# A nanobody on the helical face of a DUF4274 protein

## The surface under the binder

The binder covered a patch built mostly from helices, with loops around its edge. Much of it was greasy and aromatic, and acidic side chains were scattered among the apolar ones. The target was a DUF4274 domain-containing protein from Gammaproteobacteria, and the binder was a nanobody. Every gain, loss and tie described here was calculated by computer, as were the structures; none was measured.

Target sequence: MTLFIHVPRDATPETLWHMCLDYNWDDGFAFPQAIADHPNCDLAVALELFWLSNAISIYLGEVSNGAYNADWRCFCSSITQRILSGHYVQGATSFQVPLTKVQIYKYRKLGVPSLLLGGSWSV
Starting nanobody, the first template: EVQLVESGGGVVQPGGSLRLSCVASRILRNLRFMAWYRQTPGNQRDWLATIGSNNFKLYADSVKGRFTVSRDNAKNTVYLQMNSLRPEDTALYYCRDSTNGYWGQGTLVTVSS

A model of the two together, with the target as the first chain:
């Protein structure tokens, strides 16, 4: 059914965000990639894609490589690199990472950049 | 704080099946993806499968086709259906909330004749 889902060129960041939340990821990565490539995809939407795709597990090396997860790993690596390189700009909507202070501290100790954790300690 | 409780472990003959369950102690808005791991004594935990809130599923090559992960968001429960079990599947099986970094306590699966 992903062939019948269209991302409007004038979709707002909020519309893109809702589309991410409603998407069934068993349908593959073409649609999430279209969101990630959309001109109105802002940092909050990109961070939502990062967390919804389980990219944190790739970043931490907690998932073994395999033939059946190559597309997933490619998407996760791409969105992570774009976020960290400043490809996406801060929009009106801010991302709220679903982590406690203790969990944020643990991820930082593991080397997770603050930008991925919902912080903007270095703008 | 989230507590994760695995159940469904036990003793089964080779070729048999088991269904593991993992229940989170409360409904969390940010419970976005869950994973299953297993561990044998003296070894690191091995990743088996991941499932996201949007029915996103991934498997390690070693279990693809034999194990199936599923999720009931209304019950805040994740399942691992294990088929065609072999003695090398004997392990302590863990559920993980991969988004928040929480682990369950584990449920023991023993496959022996």
């Amino acid at each position: 059914m992903t062939l019948f889902i269209h991302v409007p060129r004038d979709a707002t960041p909020e519309t893109l965000w809702h589309m991410c939340l409603d998407y069934n990821w068993d349908d593959g990565f073409a649609f999430p990639q279209a969101i990630a490539d959309h001109p109105n995809c802002d940092l909050a939407v990109a961070l939502e894609l990062f967390w919804l795709s389980n990219a944190i597990s790739i970043y931490l090396g907690e998932v073994s490589n395999g033939a059946y997860n190559a597309d997933w790993r490619c998407f996760c690596s791409s969105i992570t690199q774009r976020i960290l390189s400043g490809h996406y700009v801060q929009g009106a909507t801010s991302f709220q990472v679903p982590l406690t202070k203790v969990q944020i501290y643990k991820y930082r100790k593991l080397g997770v950049p603050s930008l991925l954790l919902g912080g903007s300690w270095s703008v | 704080e989230v507590q994760l409780v695995e159940s469904g472990g036990g003793v089964v003959q080779p070729g048999g099946s088991l269904r593991l369950s993992c229940v989170a102690s409360r409904i969390l808005r940010n419970l976005r993806f869950m994973a299953w791991y297993r561990q044998t004594p003296g070894n690191q935990r091995d990743w088996l499968a991941t499932i996201g809130s949007n029915n996103f599923k991934l498997y390690a090559d070693s279990v693809k086709g034999r194990f199936t992960v599923s999720r009931d968001n209304a019950k805040n429960t994740v399942y691992l259906q294990m088929n065609s079990l072999r003695p090398e599947d004997t392990a302590l099986y863990y559920c993980r909330d991969s988004t928040n970094g929480y682990w369950g306590q584990g449920t023991l699966v023993t496959v022996s004749s």

Both chains were numbered straight along the sequences shown, not by an antibody scheme. On the target, Trp51, Leu52, Ile56 and Trp72 supplied apolar helix surface, Trp25 and Pro98 lay in loops, and Asp26 and Glu62 brought negative charge. The starting nanobody had no reliably modelled placement on this surface, so its own contacts could not be read.

## The three binder loops

The first step made the replacement p.Asn30Trp in CDR1, exchanging a small polar side chain for a large aromatic one. Summary for p.Asn30Trp: a predicted setback, and the template stayed as it was. Neither version had a dependable pose, so the contacts could not explain the result.

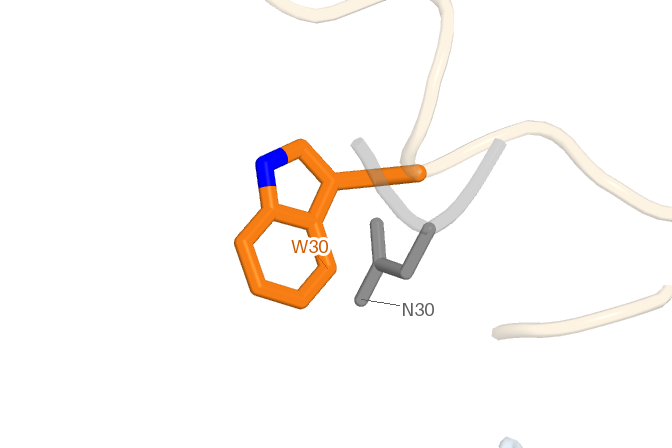
Close-up of p.Asn30Trp, with the old side chain gray and the new one orange, the old binder laid onto the new pose, and no target residue (blue) close enough to be drawn. The close-ups each come from a single predicted structure, whose polar contacts are dashed; a bond that most other predictions lack is treated as absent in the text.

Next came p.Ser98Thr in CDR3, which added one methyl group and kept the hydroxyl. With the template as the baseline, p.Ser98Thr was predicted to lower affinity for the target, and it was not kept. Again the placement was too uncertain to supply a reason.

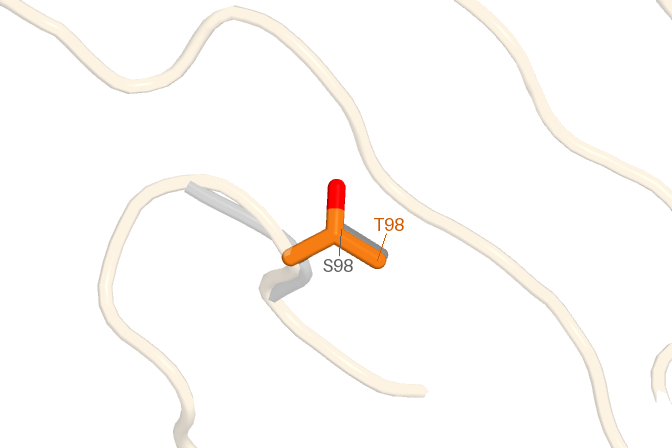
Close-up of p.Ser98Thr, with the old binder laid onto the new pose and no target residue close enough to be drawn.

The following step joined CDR1 to CDR2: p.Asn30Leu + p.Asn55Ser + p.Phe56Ala. Predicted binding by this variant trailed that of the template, which stood unchanged. The poses remained unreliable, and three replacements made together could not be told apart.

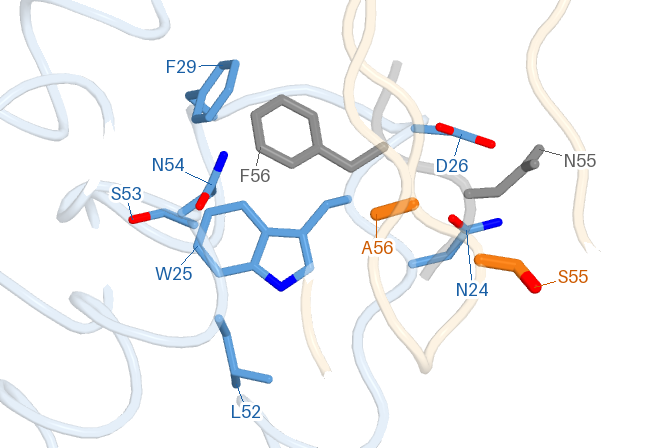
Close-up of p.Phe56Ala and p.Asn55Ser, with target residues Asn24, Trp25, Asp26, Phe29, Leu52, Ser53 and Asn54.

Then p.Gly101Gln gave a side chain to a CDR3 position that had none. Predicted binding to the target after p.Gly101Gln was greatly improved, and Gln101 entered the template. The new side chain lay against target Tyr107 in a pose that could now be read. Plausibly, glutamine helped by offering surface where glycine had nothing to offer.

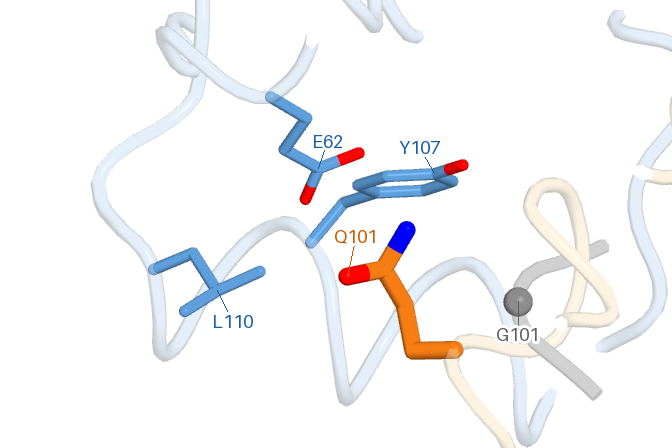
Close-up of p.Gly101Gln, with target residues Glu62, Tyr107 and Leu110.

## Phe33 opposite Leu52 and Asn54

At the CDR1 position facing the middle of the helical patch, p.Phe33Tyr added a single hydroxyl. As a result of p.Phe33Tyr, predicted affinity decreased sharply, and Phe33 was retained. Phenylalanine had packed against target Leu52 and Asn54; with tyrosine, no reliable pose remained. The extra polar group may have suited this partly greasy spot poorly.

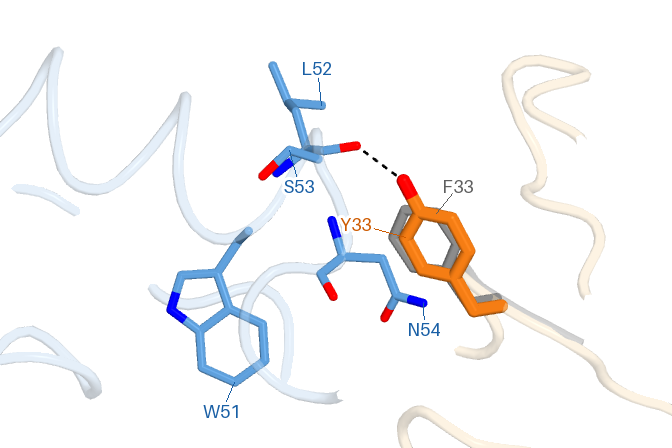
Close-up of p.Phe33Tyr, with target residues Trp51, Leu52, Ser53 and Asn54.

The next step combined p.Phe33Pro + p.Arg96Lys + p.Tyr102Thr, one replacement in CDR1 and two in CDR3. Summary for this trio: a predicted setback, with nothing carried forward. Pro33 still met target Asn54 but lost Leu52, perhaps because proline is smaller and not aromatic. Lys96 preserved the salt bridge with target Glu62. At position 102, a slight touch on Lys106 became one on Gln103. Elsewhere, backbone pairing between CDR2 and target Trp25 and Asp26 disappeared, so the cause stayed shared.

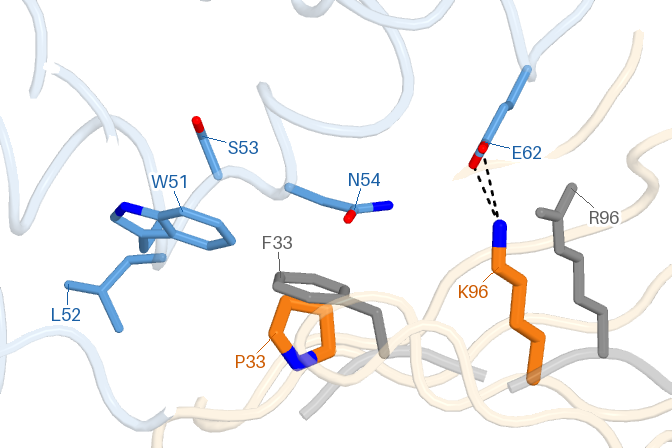
Close-up of p.Phe33Pro and p.Arg96Lys, with target residues Trp51, Leu52, Ser53, Asn54 and Glu62.

CDR1 then took p.Asn30Pro + p.Arg32Gln + p.Phe33Trp. With the template as the baseline, the trio was predicted to lower affinity for the target, and it was set aside. Trp33 kept Asn54 but not Leu52; its greater bulk may have fitted less well. Gln32 stayed against target Pro98 and gained a hydrogen bond to that residue's backbone, while Pro30 lost the slight contacts Asn30 had made. The individual effects could not be separated.

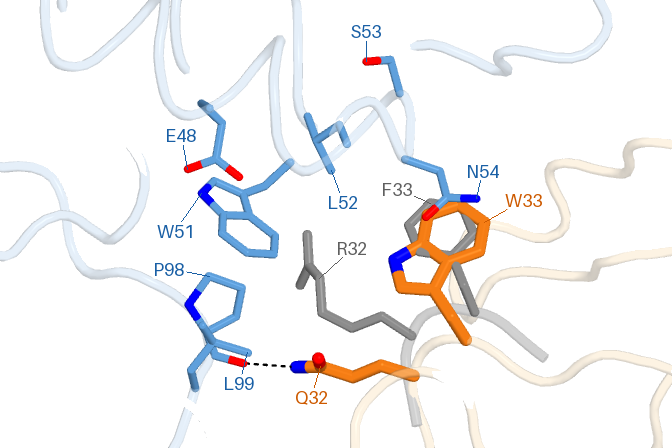
Close-up of p.Phe33Trp and p.Arg32Gln, with target residues Glu48, Trp51, Leu52, Ser53, Asn54, Pro98 and Leu99.

## CDR2 by Trp25 and CDR3 by Gln103

In CDR2, p.Phe56Leu exchanged an aromatic ring for a smaller aliphatic side chain. Predicted binding by the p.Phe56Leu variant far surpassed that of the template, and Leu56 was carried forward. Phe56 had packed on target Trp25, Phe29, Ser53, Asn54 and Trp72; Leu56 held only the first three. The contact list alone therefore did not explain the gain. A less bulky apolar group may simply have fitted better.

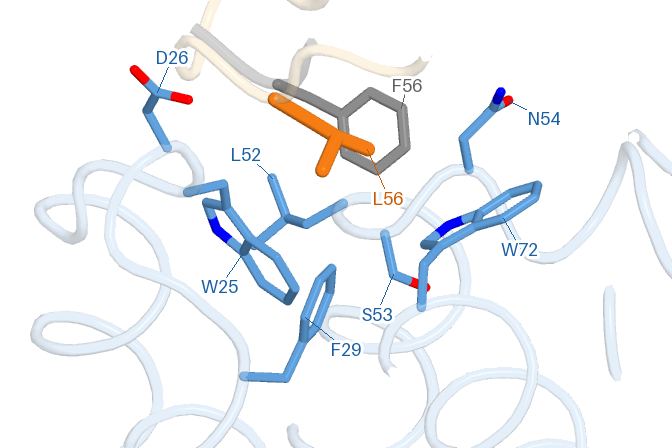
Close-up of p.Phe56Leu, with target residues Trp25, Asp26, Phe29, Leu52, Ser53, Asn54 and Trp72.

In CDR3, p.Asn100Asp introduced a negative charge at nearly constant size. Predicted binding to the target after p.Asn100Asp was essentially unchanged, and Asn100 stayed. Its hydrogen bond with target Gln103 vanished, and Phe33 no longer packed on Leu52. The level result suggested that the Gln103 bond mattered little.

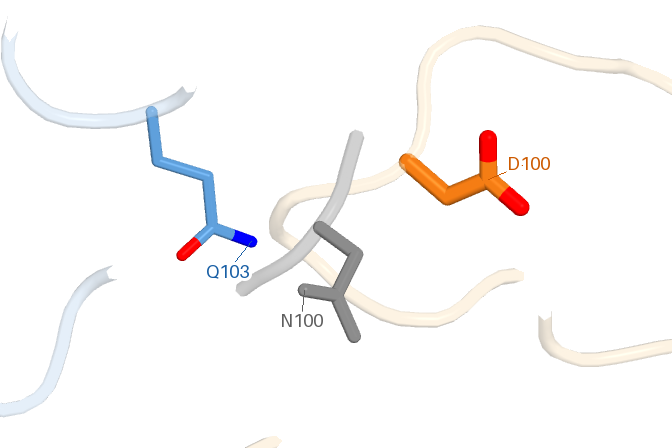
Close-up of p.Asn100Asp, with target residue Gln103.

The next step placed one replacement in each loop: p.Arg32Tyr + p.Asn55Arg + p.Thr99Leu. As a result of the trio, predicted affinity increased, and all three joined the template. Arg32 had formed a salt bridge with target Glu48 and packed on Pro98; Tyr32 made no lasting contact. Arg55 kept the packing on Asn24 but not the hydrogen bond. Leu99 replaced threonine's glancing touches with packing on Trp51, and its backbone hydrogen-bonded to Tyr107. Apolar leucine beside tryptophan was a plausible contributor, though no variant isolated it.

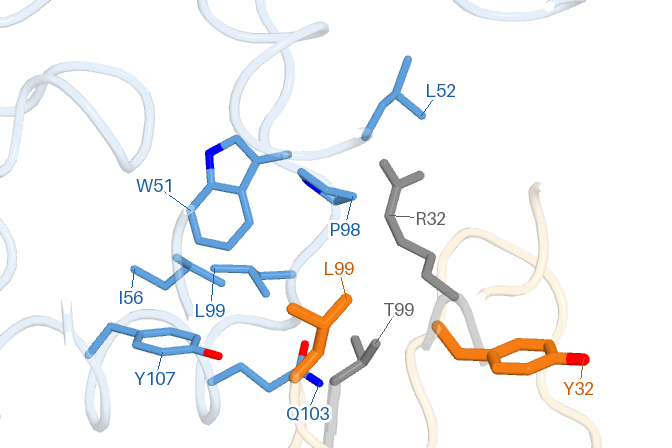
Close-up of p.Thr99Leu and p.Arg32Tyr, with target residues Trp51, Leu52, Ile56, Pro98, Leu99, Gln103 and Tyr107.

At the end of CDR2, p.Tyr59His put a smaller, more polar ring near target Tyr68. Summary for p.Tyr59His: a neutral change by prediction, so Tyr59 remained. Packing on Tyr68 was lost, while the backbone hydrogen bond to Asn69 survived. Lys57 also dropped its salt bridge with Asp26, but Arg29 gained contacts with Pro98, which may have balanced the account.

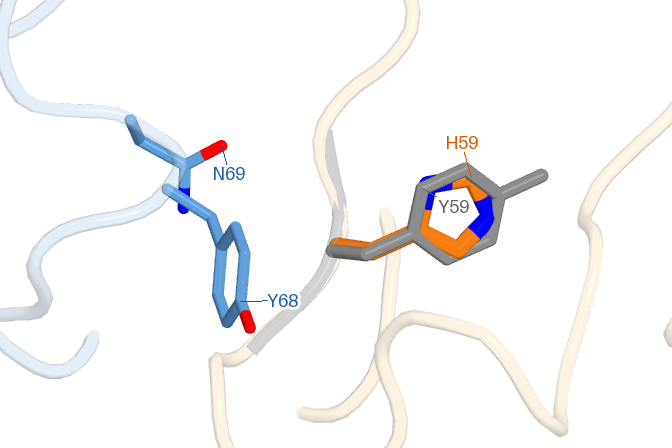
Close-up of p.Tyr59His, with target residues Tyr68 and Asn69.

Position 100 came up again with p.Asn100Arg, this time a long, positively charged side chain. With the template as the baseline, p.Asn100Arg was predicted to keep affinity for the target level, and it was not adopted. Arg100 still packed on target Gln103 without the hydrogen bond. As with aspartate, losing that bond carried no clear predicted cost.

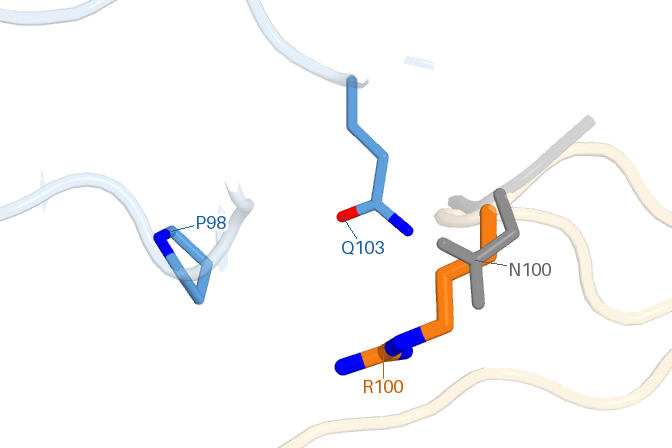
Close-up of p.Asn100Arg, with target residues Pro98 and Gln103.

## The Leu52 patch and the acidic residues

The next step joined p.Phe33His in CDR1 to p.Asn54Leu + p.Tyr59Leu in CDR2. Predicted binding by this variant trailed that of the template by a wide margin, and all three were dropped. His33 kept its packing and added a hydrogen bond to the backbone of Trp51. Leu54 gained packing on Leu21 and Leu52, but lost the hydrogen bond that Asn54's side chain had made to the backbone of Leu52. Leu59 kept its contacts. The loss of asparagine's polarity may have hurt, but the step did not isolate it.

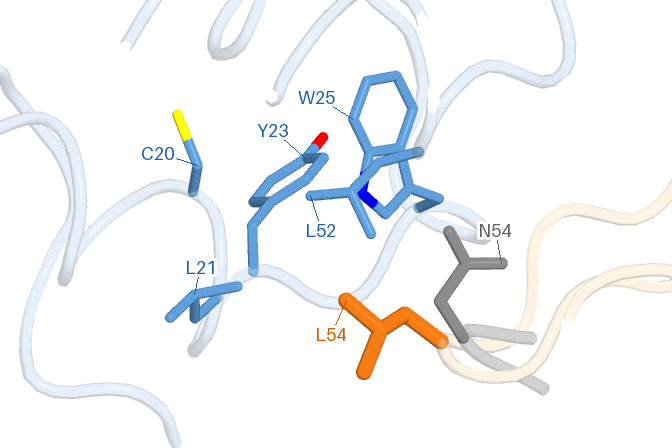
Close-up of p.Asn54Leu, with target residues Cys20, Leu21, Tyr23, Trp25 and Leu52.

Another trio followed: p.Phe33Leu + p.Leu56Thr + p.Tyr59Leu. Predicted binding to the target after these replacements was greatly reduced, and the template held. No trustworthy pose was left to compare. Polar threonine may have been a poor substitute for leucine beside Trp25 and Phe29, but the other two changes could have contributed.

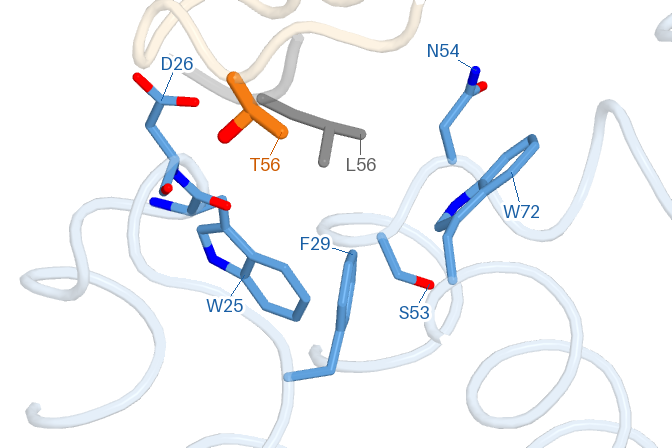
Close-up of p.Leu56Thr, laid onto the earlier design's pose, with target residues Trp25, Asp26, Phe29, Ser53, Asn54 and Trp72.

All three loops changed in p.Phe33Tyr + p.Asn54Ser + p.Arg96Thr. As a result of this combination, predicted affinity decreased strongly, and none of it was retained. Tyr33 kept the packing and hydrogen-bonded to the backbone of Leu52 and Asn54, and Ser54 preserved asparagine's contacts. Thr96, however, lost the salt bridge with target Glu62, as an uncharged side chain must. That was the clearest local loss, though not a proven cause.

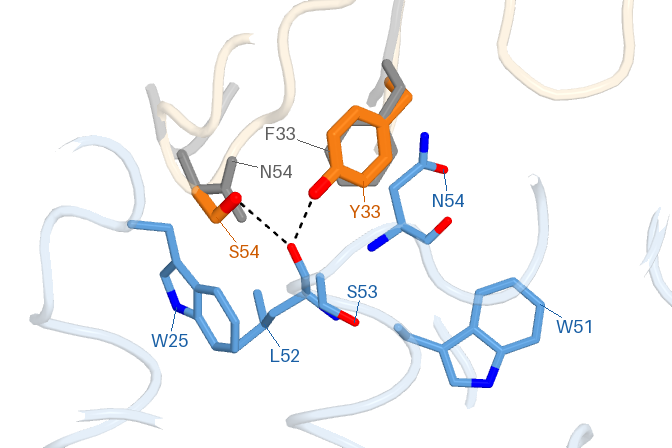
Close-up of p.Asn54Ser and p.Phe33Tyr, with target residues Trp25, Trp51, Leu52, Ser53 and Asn54.

In CDR1, p.Leu31Tyr replaced an aliphatic side chain with a larger aromatic one bearing a hydroxyl. Summary for p.Leu31Tyr: a predicted setback, and Leu31 stayed. Tyr31 kept Trp51, Leu52 and Pro98 and even added packing and a hydrogen bond with Glu48. The contacts did not explain the loss.

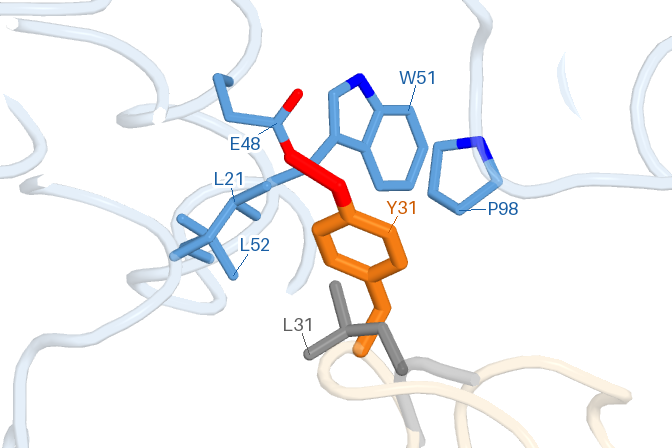
Close-up of p.Leu31Tyr, with target residues Leu21, Glu48, Trp51, Leu52 and Pro98.

The next step tested p.Phe33Tyr + p.Lys57His + p.Asn100Ser, again across all three loops. With the template as the baseline, the trio was predicted to lower affinity for the target, and it was discarded. Tyr33 hydrogen-bonded to the backbone of Trp51 and Leu52 but no longer packed on Leu52. His57 had a hydrogen bond with Asp26 in place of lysine's salt bridge, and Ser100 only grazed Gln103. Weaker charge pairing may have contributed alongside the change at position 33.

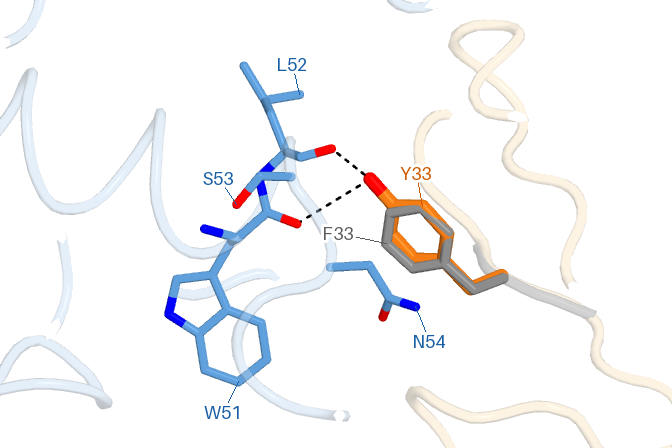
Close-up of p.Phe33Tyr, with target residues Trp51, Leu52, Ser53 and Asn54.

## CDR3 beside Lys106 and Trp51

In CDR3, p.Tyr102Phe removed a hydroxyl and kept the ring. Predicted binding by the p.Tyr102Phe variant resembled that of the template, and Tyr102 remained. Neither side chain held a steady target contact, which fits the small effect.

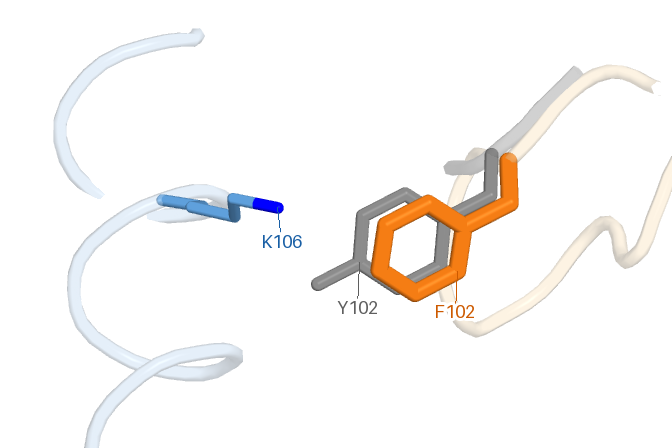
Close-up of p.Tyr102Phe, with target residue Lys106.

Then p.Leu99Phe set an aromatic ring against the Trp51 area. Predicted binding to the target after p.Leu99Phe was essentially unchanged, and Leu99 was kept. Phe99 packed on target Trp51, Ile56 and Leu99, but the backbone hydrogen bond to Tyr107 disappeared, as did Gln101's bond with Glu62. Added apolar contact may have offset those losses.

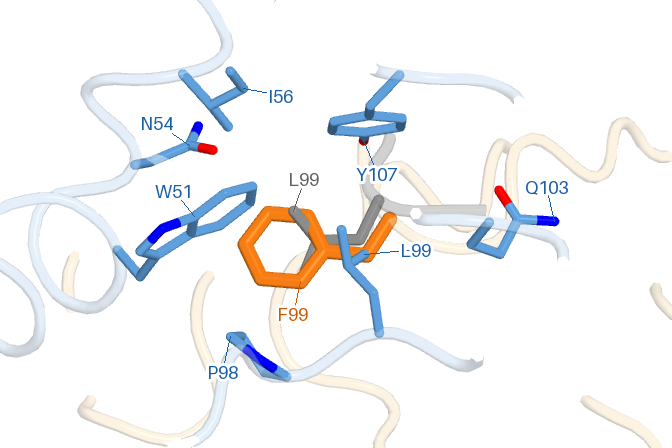
Close-up of p.Leu99Phe, with target residues Trp51, Asn54, Ile56, Pro98, Leu99, Gln103 and Tyr107.

## What this surface wants

The best design overall was the template carrying Tyr32, Arg55, Leu56, Leu99 and Gln101, predicted to bind far better than the starting nanobody.

Best design: EVQLVESGGGVVQPGGSLRLSCVASRILRNLYFMAWYRQTPGNQRDWLATIGSNRLKLYADSVKGRFTVSRDNAKNTVYLQMNSLRPEDTALYYCRDSLNQYWGQGTLVTVSS

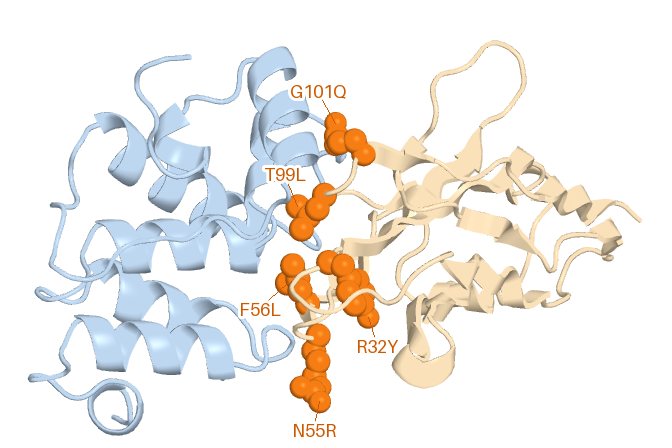
The whole final complex, with the target pale blue, the binder pale orange, and the side chains that differ from the start shown as orange spheres.

The predictions favored an apolar core. Binder position 33 wanted phenylalanine against target Leu52 and Asn54: tyrosine alone was predicted to be much worse, and every combination that changed Phe33 also fell. Position 56 favored leucine over phenylalanine beside Trp25 and Phe29, while alanine and threonine appeared only in losing mixtures. Position 31 favored leucine over tyrosine. Position 99 accepted leucine or phenylalanine near Trp51, although leucine's own benefit was never separated from Tyr32 and Arg55.

Around that core, Gln101 was clearly preferred to glycine, in reach of Tyr107 and Glu62. A positive charge at position 96 looked sensible opposite Glu62, and Lys57 suited Asp26, but neither was tested alone. Asn54 appeared worth keeping, with the same doubt. Positions 59, 100 and 102 tolerated the single replacements tried, so they offered room for change more than a source of gain.

What the predictions advised against was adding a hydroxyl at position 33, enlarging position 31, or removing the charge opposite Glu62, the last only tentatively. They also carried a general caution: extra modelled contacts, as with Tyr31, did not guarantee stronger predicted binding.